# Designing a minibinder against a methylmalonyl-CoA mutase subunit

A tryptophan on a loop is the landmark of this site, which also includes a second tryptophan on a helix and a largely nonpolar stretch of strands. The target is the cobalamin-binding subunit of methylmalonyl-CoA mutase from Syntrophobacteraceae, or possibly one domain of it. Every structure and binding outcome here comes from a computer prediction, not from an experiment.

Target sequence: MDARAESWSAFRREVEDLLAAWRREGLPPRWALLRQLKELKAHREAIFRTASSLPAMPTVLLATLDDGWGHGLDVIELAARAVGASVRRLGLLVPPEEILAACTADPPHILGLTVLHNDSEPALTQICSELPSQTTVLAGGTAFSLDPDLARRAGVHKVMRHAADFLAFLLTYEP

Starting binder: MSLKERLDEFLYENRDYIRKNYPDEEYEELYDFANKLADKYGDGSEKEQQLGVQQLVNYVYPIF

Backbone model:
Amino acid sequence: MDARAESWSAFRREVEDLLAAWRREGLPPRWALLRQLKELKAHREAIFRTASSLPAMPTVLLATLDDGWGHGLDVIELAARAVGASVRRLGLLVPPEEILAACTADPPHILGLTVLHNDSEPALTQICSELPSQTTVLAGGTAFSLDPDLARRAGVHKVMRHAADFLAFLLTYEP
Amino acid sequence: MSLKERLDEFLYENRDYIRKNYPDEEYEELYDFANKLADKYGDGSEKEQQLGVQQLVNYVYPIF
Repeated sequence: MDARAESWSAFRREVEDLLAAWRREGLPPRWALLRQLKELKAHREAIFRTASSLPAMPTVLLATLDDGWGHGLDVIELAARAVGASVRRLGLLVPPEEILAACTADPPHILGLTVLHNDSEPALTQICSELPSQTTVLAGGTAFSLDPDLARRAGVHKVMRHAADFLAFLLTYEP
Repeated sequence: MSLKERLDEFLYENRDYIRKNYPDEEYEELYDFANKLADKYGDGSEKEQQLGVQQLVNYVYPIF
């Protein structure tokens, strides 16, 4: 049996157990979540000392439209890195034209967006309508709680409530 | 109602969750962030003040 495949299966099971614990006990607060994700990342790195031993994970581009601090995006970035996804963080308060230029030049599998206020709908709609077809748009933030139909109107592929939804998505992602 | 008061109201309304989940040092960082939001957005438009509230919500509850 391939030792790398067995190690990945064990690591994947560890991630699934963590997600199950969060579902059972509730998502930890941001500080504890960051600590648990850092520990998960360190464990993956200890198991997989060379990059060639990892299965292919999706590429991820991250930005906020209207969050000037990015505290949620920090958690999402660490979650993606913890499971070995390739992450490019474009930044905070990024104009739609800049997001589209980055996605066109080097199309990610996943574009992850933080959207706090539904006044960002025009920018979000522009992004979703003009993205390369291979890129999946994931978005989250308070805008989607305040306006439950926003994602459908704008063309967001899936709303992510938090890092647990995102990790679950990454574990099942198939291009 | 001022943004400071809106932020304080959010923290009060969620105090049981915060007390359970934010021990001393983390609690101090949470309140420091709330004060930074009040300073940055407190003189802003209603939209800017709403963004202040929403950023605090996103900090307390780790939202995407």

The binder has 64 residues, with three helices and a short tail. Each round makes one edit to the running best, which at first is the starting binder.

## Round 1: P62N

P62, in the binder's tail, rests against target L27, R30 and L33. Asparagine here is predicted to be harmful. It keeps those neighbors and hydrogen-bonds to the backbone of target P28, while binder Q50 loses target H117. The new bond probably cannot replace proline's rigidity and nonpolar surface.

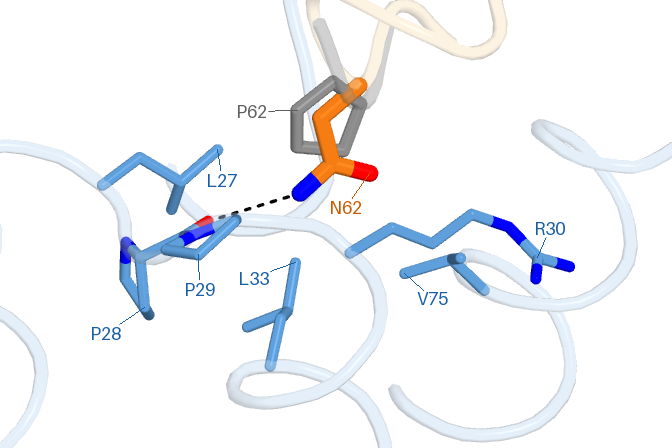
P62N near target L27, P28, R30 and L33, with the old side chain gray, the new one orange and target residues blue. Each close-up shows one of several predicted models, with close polar atoms joined by dashes; the description keeps to bonds found in a majority of the models.

## Round 2: F33L

F33, on binder helix 2, lies against target W69 and H71. The edit is predicted to be very harmful, and the binder can no longer be placed reliably. Leucine is still hydrophobic, so these two target rings may need a broad, flat partner.

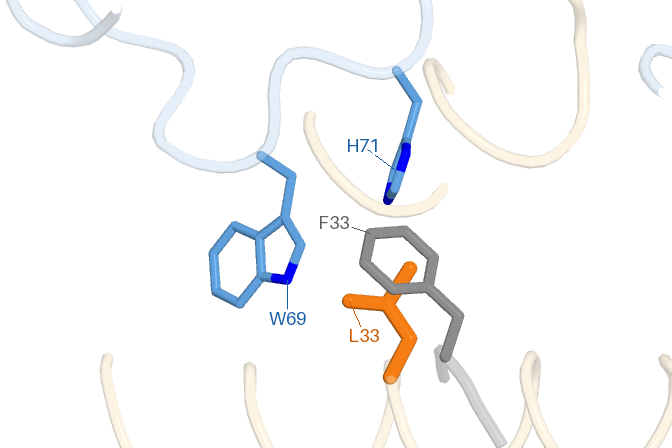
F33L beside target W69 and H71.

## Round 3: L37F

One turn along helix 2, binder L37 also touches target W69. Phenylalanine is predicted to be severely harmful, leaving the binding arrangement uncertain. The space may suit leucine's size and shape too closely to accept a ring.

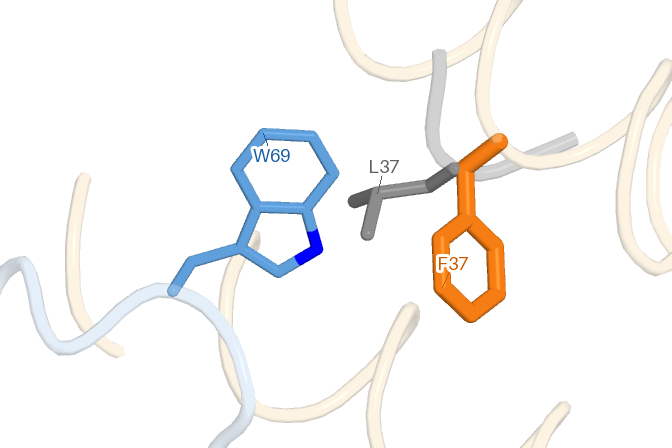
L37F near target W69, with the variant laid onto the earlier design's pose.

## Round 4: E26D

Binder E26, early in helix 2, contacts target W31. Shortening it by one carbon is predicted to be very harmful, and no trustworthy complex emerges. The charge is unchanged, so lost reach or aspartate's weaker preference for helices could be responsible.

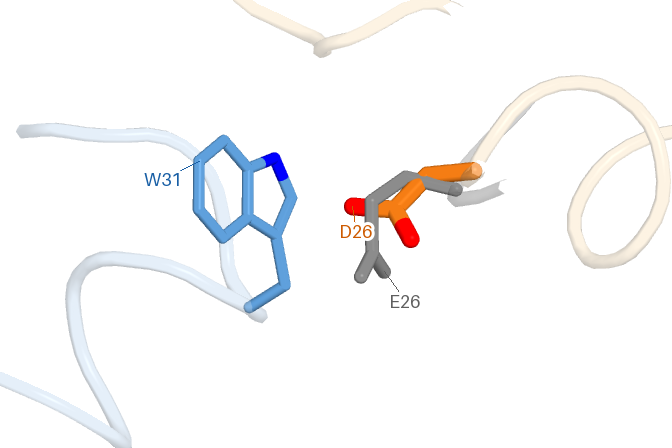
E26D near target W31, with the variant overlaid on the earlier design's pose.

## Round 5: Y59T

Y59, on binder helix 3, spans target R30 and H71. The predicted effect of threonine is strongly harmful. It touches and hydrogen-bonds to H71 but loses R30, which suggests that one polar bond is a poor trade for a ring that reaches both.

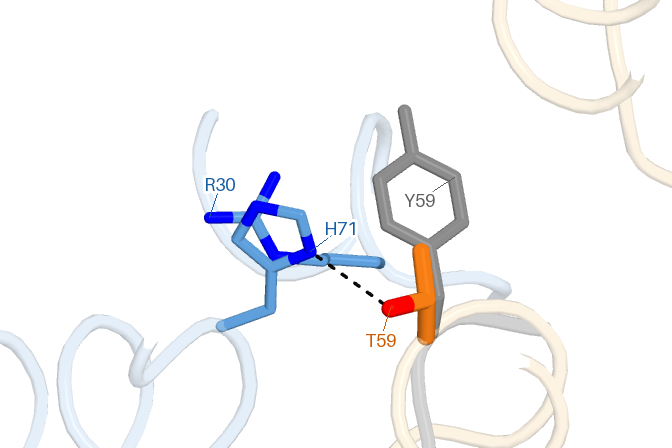
Y59T with target R30 and H71.

## Round 6: F33Q

Glutamine now replaces binder F33, the ring against target W69 and H71. This edit is predicted to be highly harmful, with no dependable placement of the binder. Neither a polar nor an aliphatic substitute serves, which points to a need for the aromatic ring.

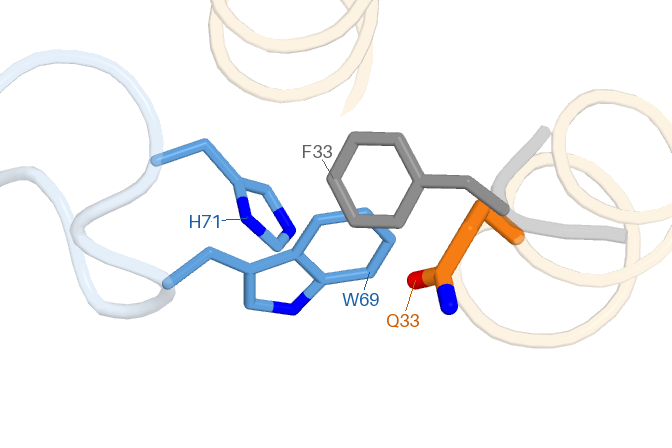
F33Q next to target W69 and H71.

## Round 7: L37R

Binder L37, a neighbor of target W69, becomes arginine. The change is predicted to be very harmful, and the binder's position is again unresolved. Arginine can stack on tryptophan, but like phenylalanine it is larger than leucine and may simply not fit.

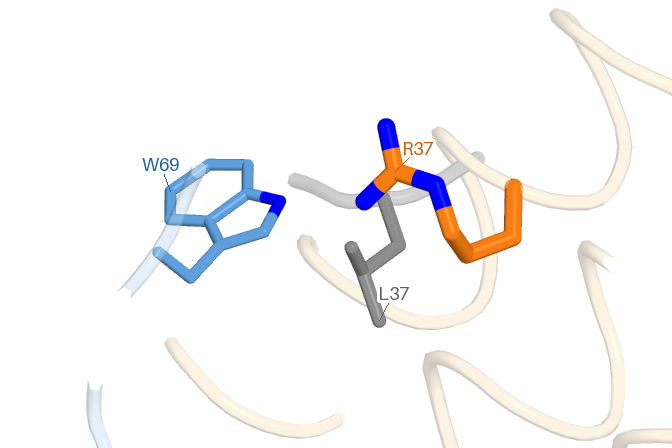
L37R alongside target W69.

## Round 8: Q55S

Q55, on binder helix 3, hydrogen-bonds to the backbone of target G68 and leans on W69 and L116. Serine is predicted to be very helpful, and Q55S enters the running best.

S55 only grazes W69 and L116, but other binder residues gain: Y41 hydrogen-bonds to target W69, Q54 hydrogen-bonds to target T142, and N58 meets target L116. Removing bulk probably lets the surrounding surfaces settle together.

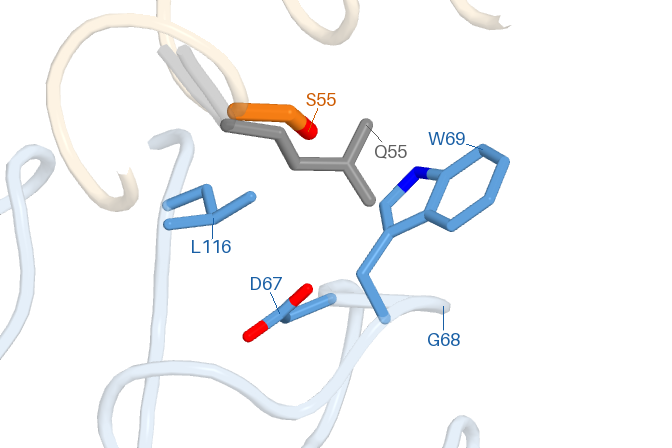
Q55S among target G68, W69 and L116.

## Round 9: L51M

Binder L51, on helix 3, sits against target D66 and L116. Methionine is predicted to be harmful. It keeps both contacts and adds target H117, while binder Q54 bonds to the L116 backbone. These gains do not explain the result, though ordering a more flexible side chain may carry a cost.

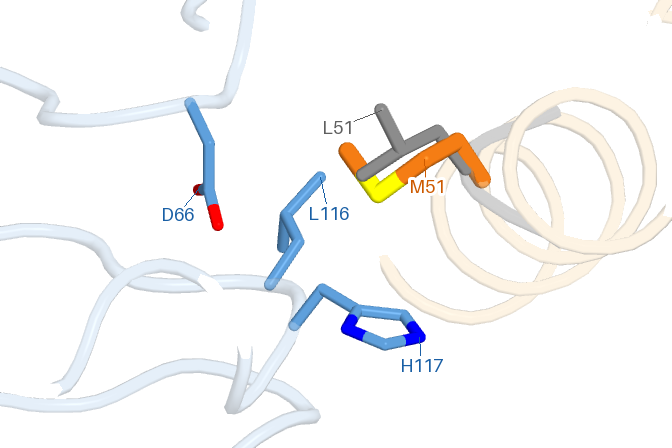
L51M with target D66, L116 and H117.

## Round 10: F64S

F64 ends the binder, nestled among target I76, G112, L113, A139, G140, M160 and F166, with its backbone hydrogen-bonded to T114 and R161. A harmful effect is predicted for serine.

The backbone bonds and the I76 contact survive, and S64 touches target H162 and bonds to the M160 backbone. Most of the nonpolar packing disappears, as does a salt bridge from binder K47 to target D119. Emptying the pocket is the likely cost.

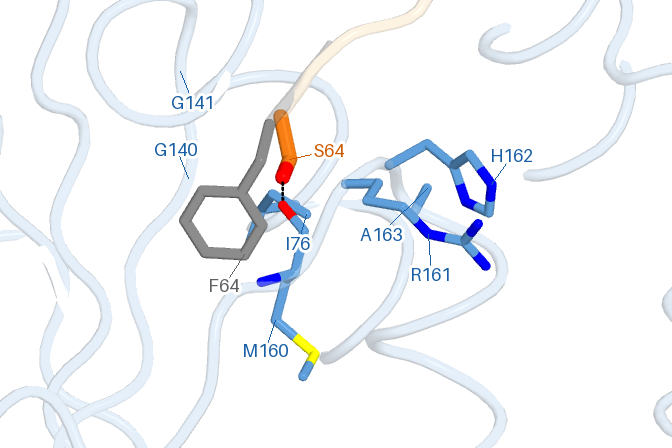
F64S near target I76, M160, R161 and H162.

## Round 11: Y22R

Y22, in the loop after binder helix 1, covers target P29 and W31. Arginine is predicted to be markedly harmful. It retains only W31; binder N21 loses P29 and its backbone bond to W31, and binder Y41 loses packing against target W69. Binder Y17 picks up target L27 and P28, apparently too little compensation. The tyrosine ring probably holds this loop in position.

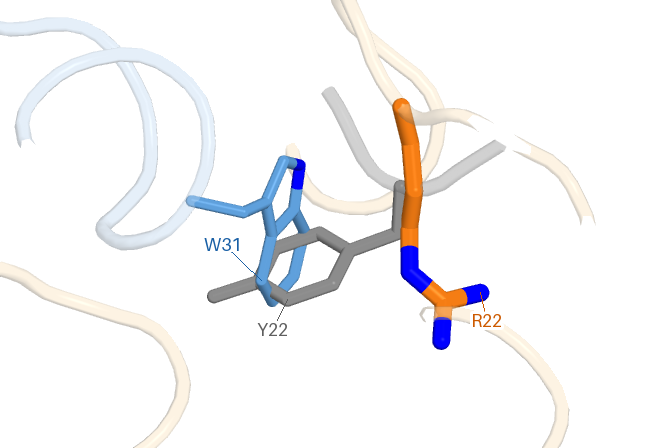
Y22R beside target W31, with the old binder laid onto the new pose.

## Round 12: Q54L

Binder Q54, on helix 3, hydrogen-bonds to target T142 and touches both T142 and L146. Leucine is predicted to be helpful, so Q54L joins Q55S in the running best.

L54 gives up the hydrogen bond but contacts target L116 and H117 as well as T142 and L146. Binder P62 also gains contact with target P29 and R30. This patch, flanked by leucines, seems to prefer a well-fitting hydrocarbon to an amide.

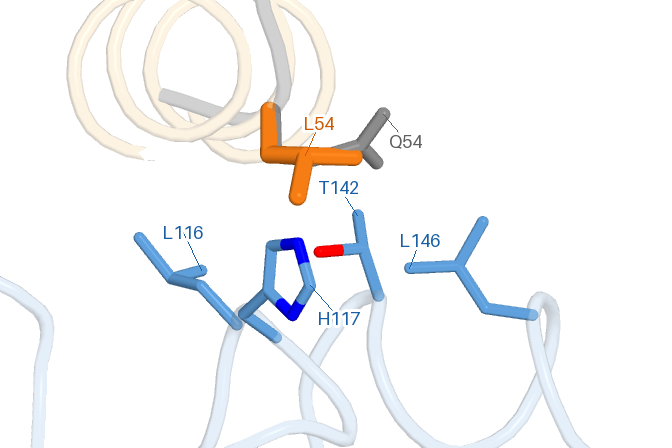
Q54L among target L116, H117, T142 and L146.

## Round 13: V57I

V57, on binder helix 3, touches target T142. Isoleucine is predicted to be harmless but brings no gain, so valine stays. T142 remains the only partner, and the extra carbon seems to find nothing new to cover.

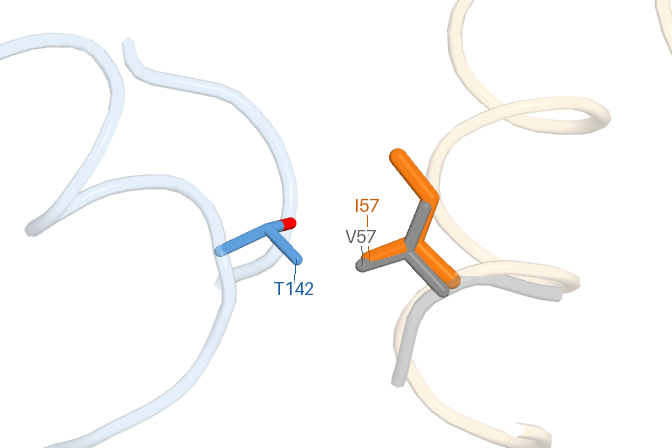
V57I next to target T142.

## Round 14: L54I

Binder L54, which contacts target L116, H117, T142 and L146, is swapped for its isomer. The swap is predicted to be harmful. I54 keeps only L116 and T142, and binder L51, V57 and N58 lose target D66, T142 and L116 respectively. Binder K47 gains target H117 and F64 gains target L138. Branching closer to the backbone probably spoils the fit, so hydrophobicity alone is not enough.

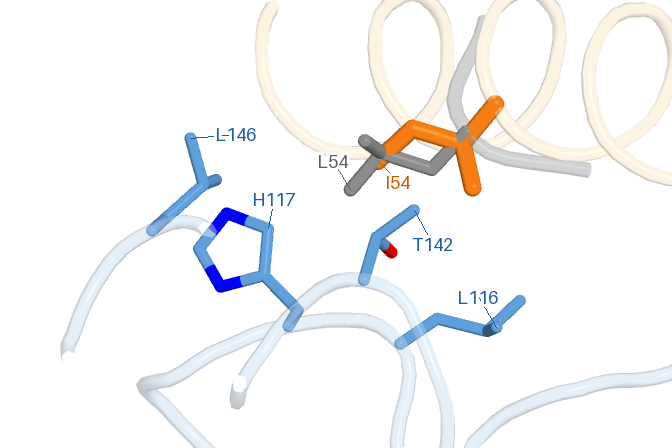
L54I with target L116, H117, T142 and L146.

## Round 15: K40L

K40, on binder helix 2, lies along target W69. The prediction for leucine is harmless, with no real advantage, and lysine is kept. L40 still touches W69, as binder K36 now does, while target R30 gains a hydrogen bond from binder Y59 and loses binder P62. The carbon chain at position 40 may matter more than the charge.

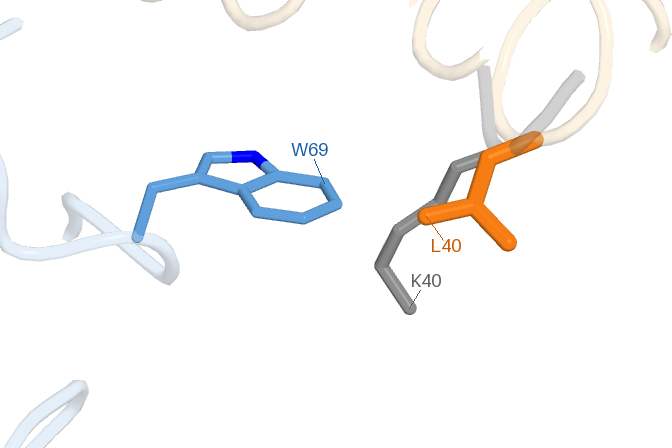
K40L against target W69.

## Round 16: Y59V

Valine replaces binder Y59, which bridges target R30 and H71. It is predicted to be very harmful. Like threonine, it keeps H71 and loses R30, so a short, branched side chain seems inadequate whether polar or not.

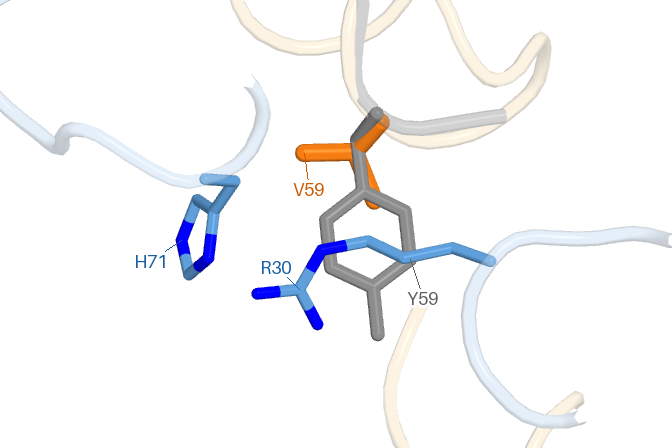
Y59V near target R30 and H71.

## Round 17: Y59F

This edit removes only the hydroxyl from binder Y59, the partner of target R30 and H71. It is predicted to be harmless, leaving the design about level, and tyrosine stays. F59 keeps both contacts, which suggests that the ring does the work.

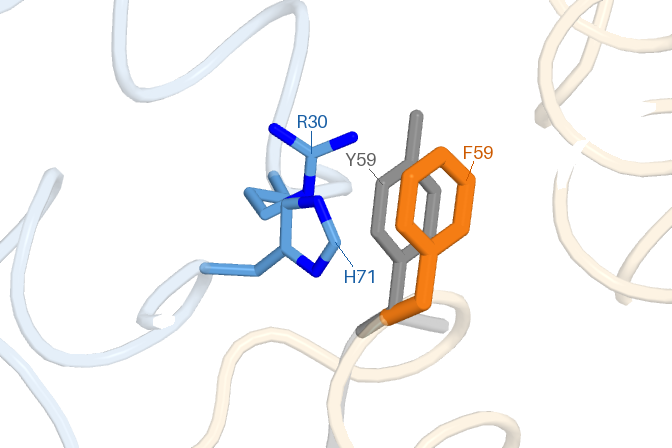
Y59F beside target R30 and H71.

## The best design

The best design carries Q55S and Q54L. It is predicted to bind far better than the starting binder, and its interface is modelled with confidence.

Best sequence: MSLKERLDEFLYENRDYIRKNYPDEEYEELYDFANKLADKYGDGSEKEQQLGVLSLVNYVYPIF

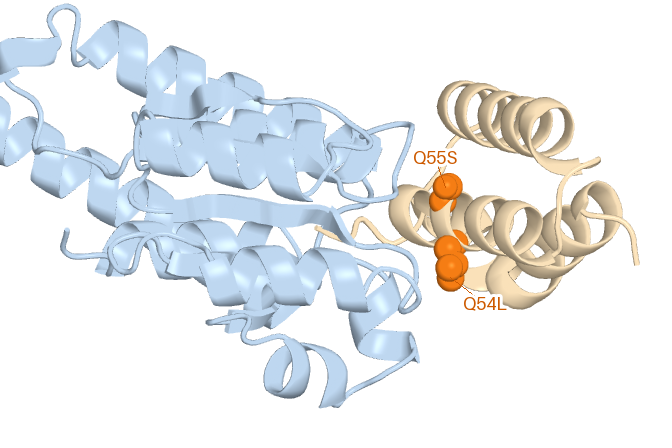
The whole final complex, with the target pale blue, the binder pale orange and the side chains that differ from the start as orange spheres.

## What this target wants

The predictions favor aromatic rings at four binder positions: 22 over target P29 and W31, 33 against W69 and H71, 59 across R30 and H71, and 64 in the pocket by I76, M160 and F166. Tyrosine and phenylalanine serve about equally at 59.

They also favor leucine at binder position 37 beside target W69, and at 51 and 54 around target L116, with a small serine at 55 that appears to leave its neighbors room. Glutamate is preferred at 26 and proline at 62. Positions 40 and 57 tolerate the nonpolar substitutes tried.

The predictions argue against trading rings for non-aromatic side chains, enlarging position 37, or assuming that near relatives such as leucine and isoleucine are interchangeable. On this surface, a close fit appears to be worth more than an added hydrogen bond.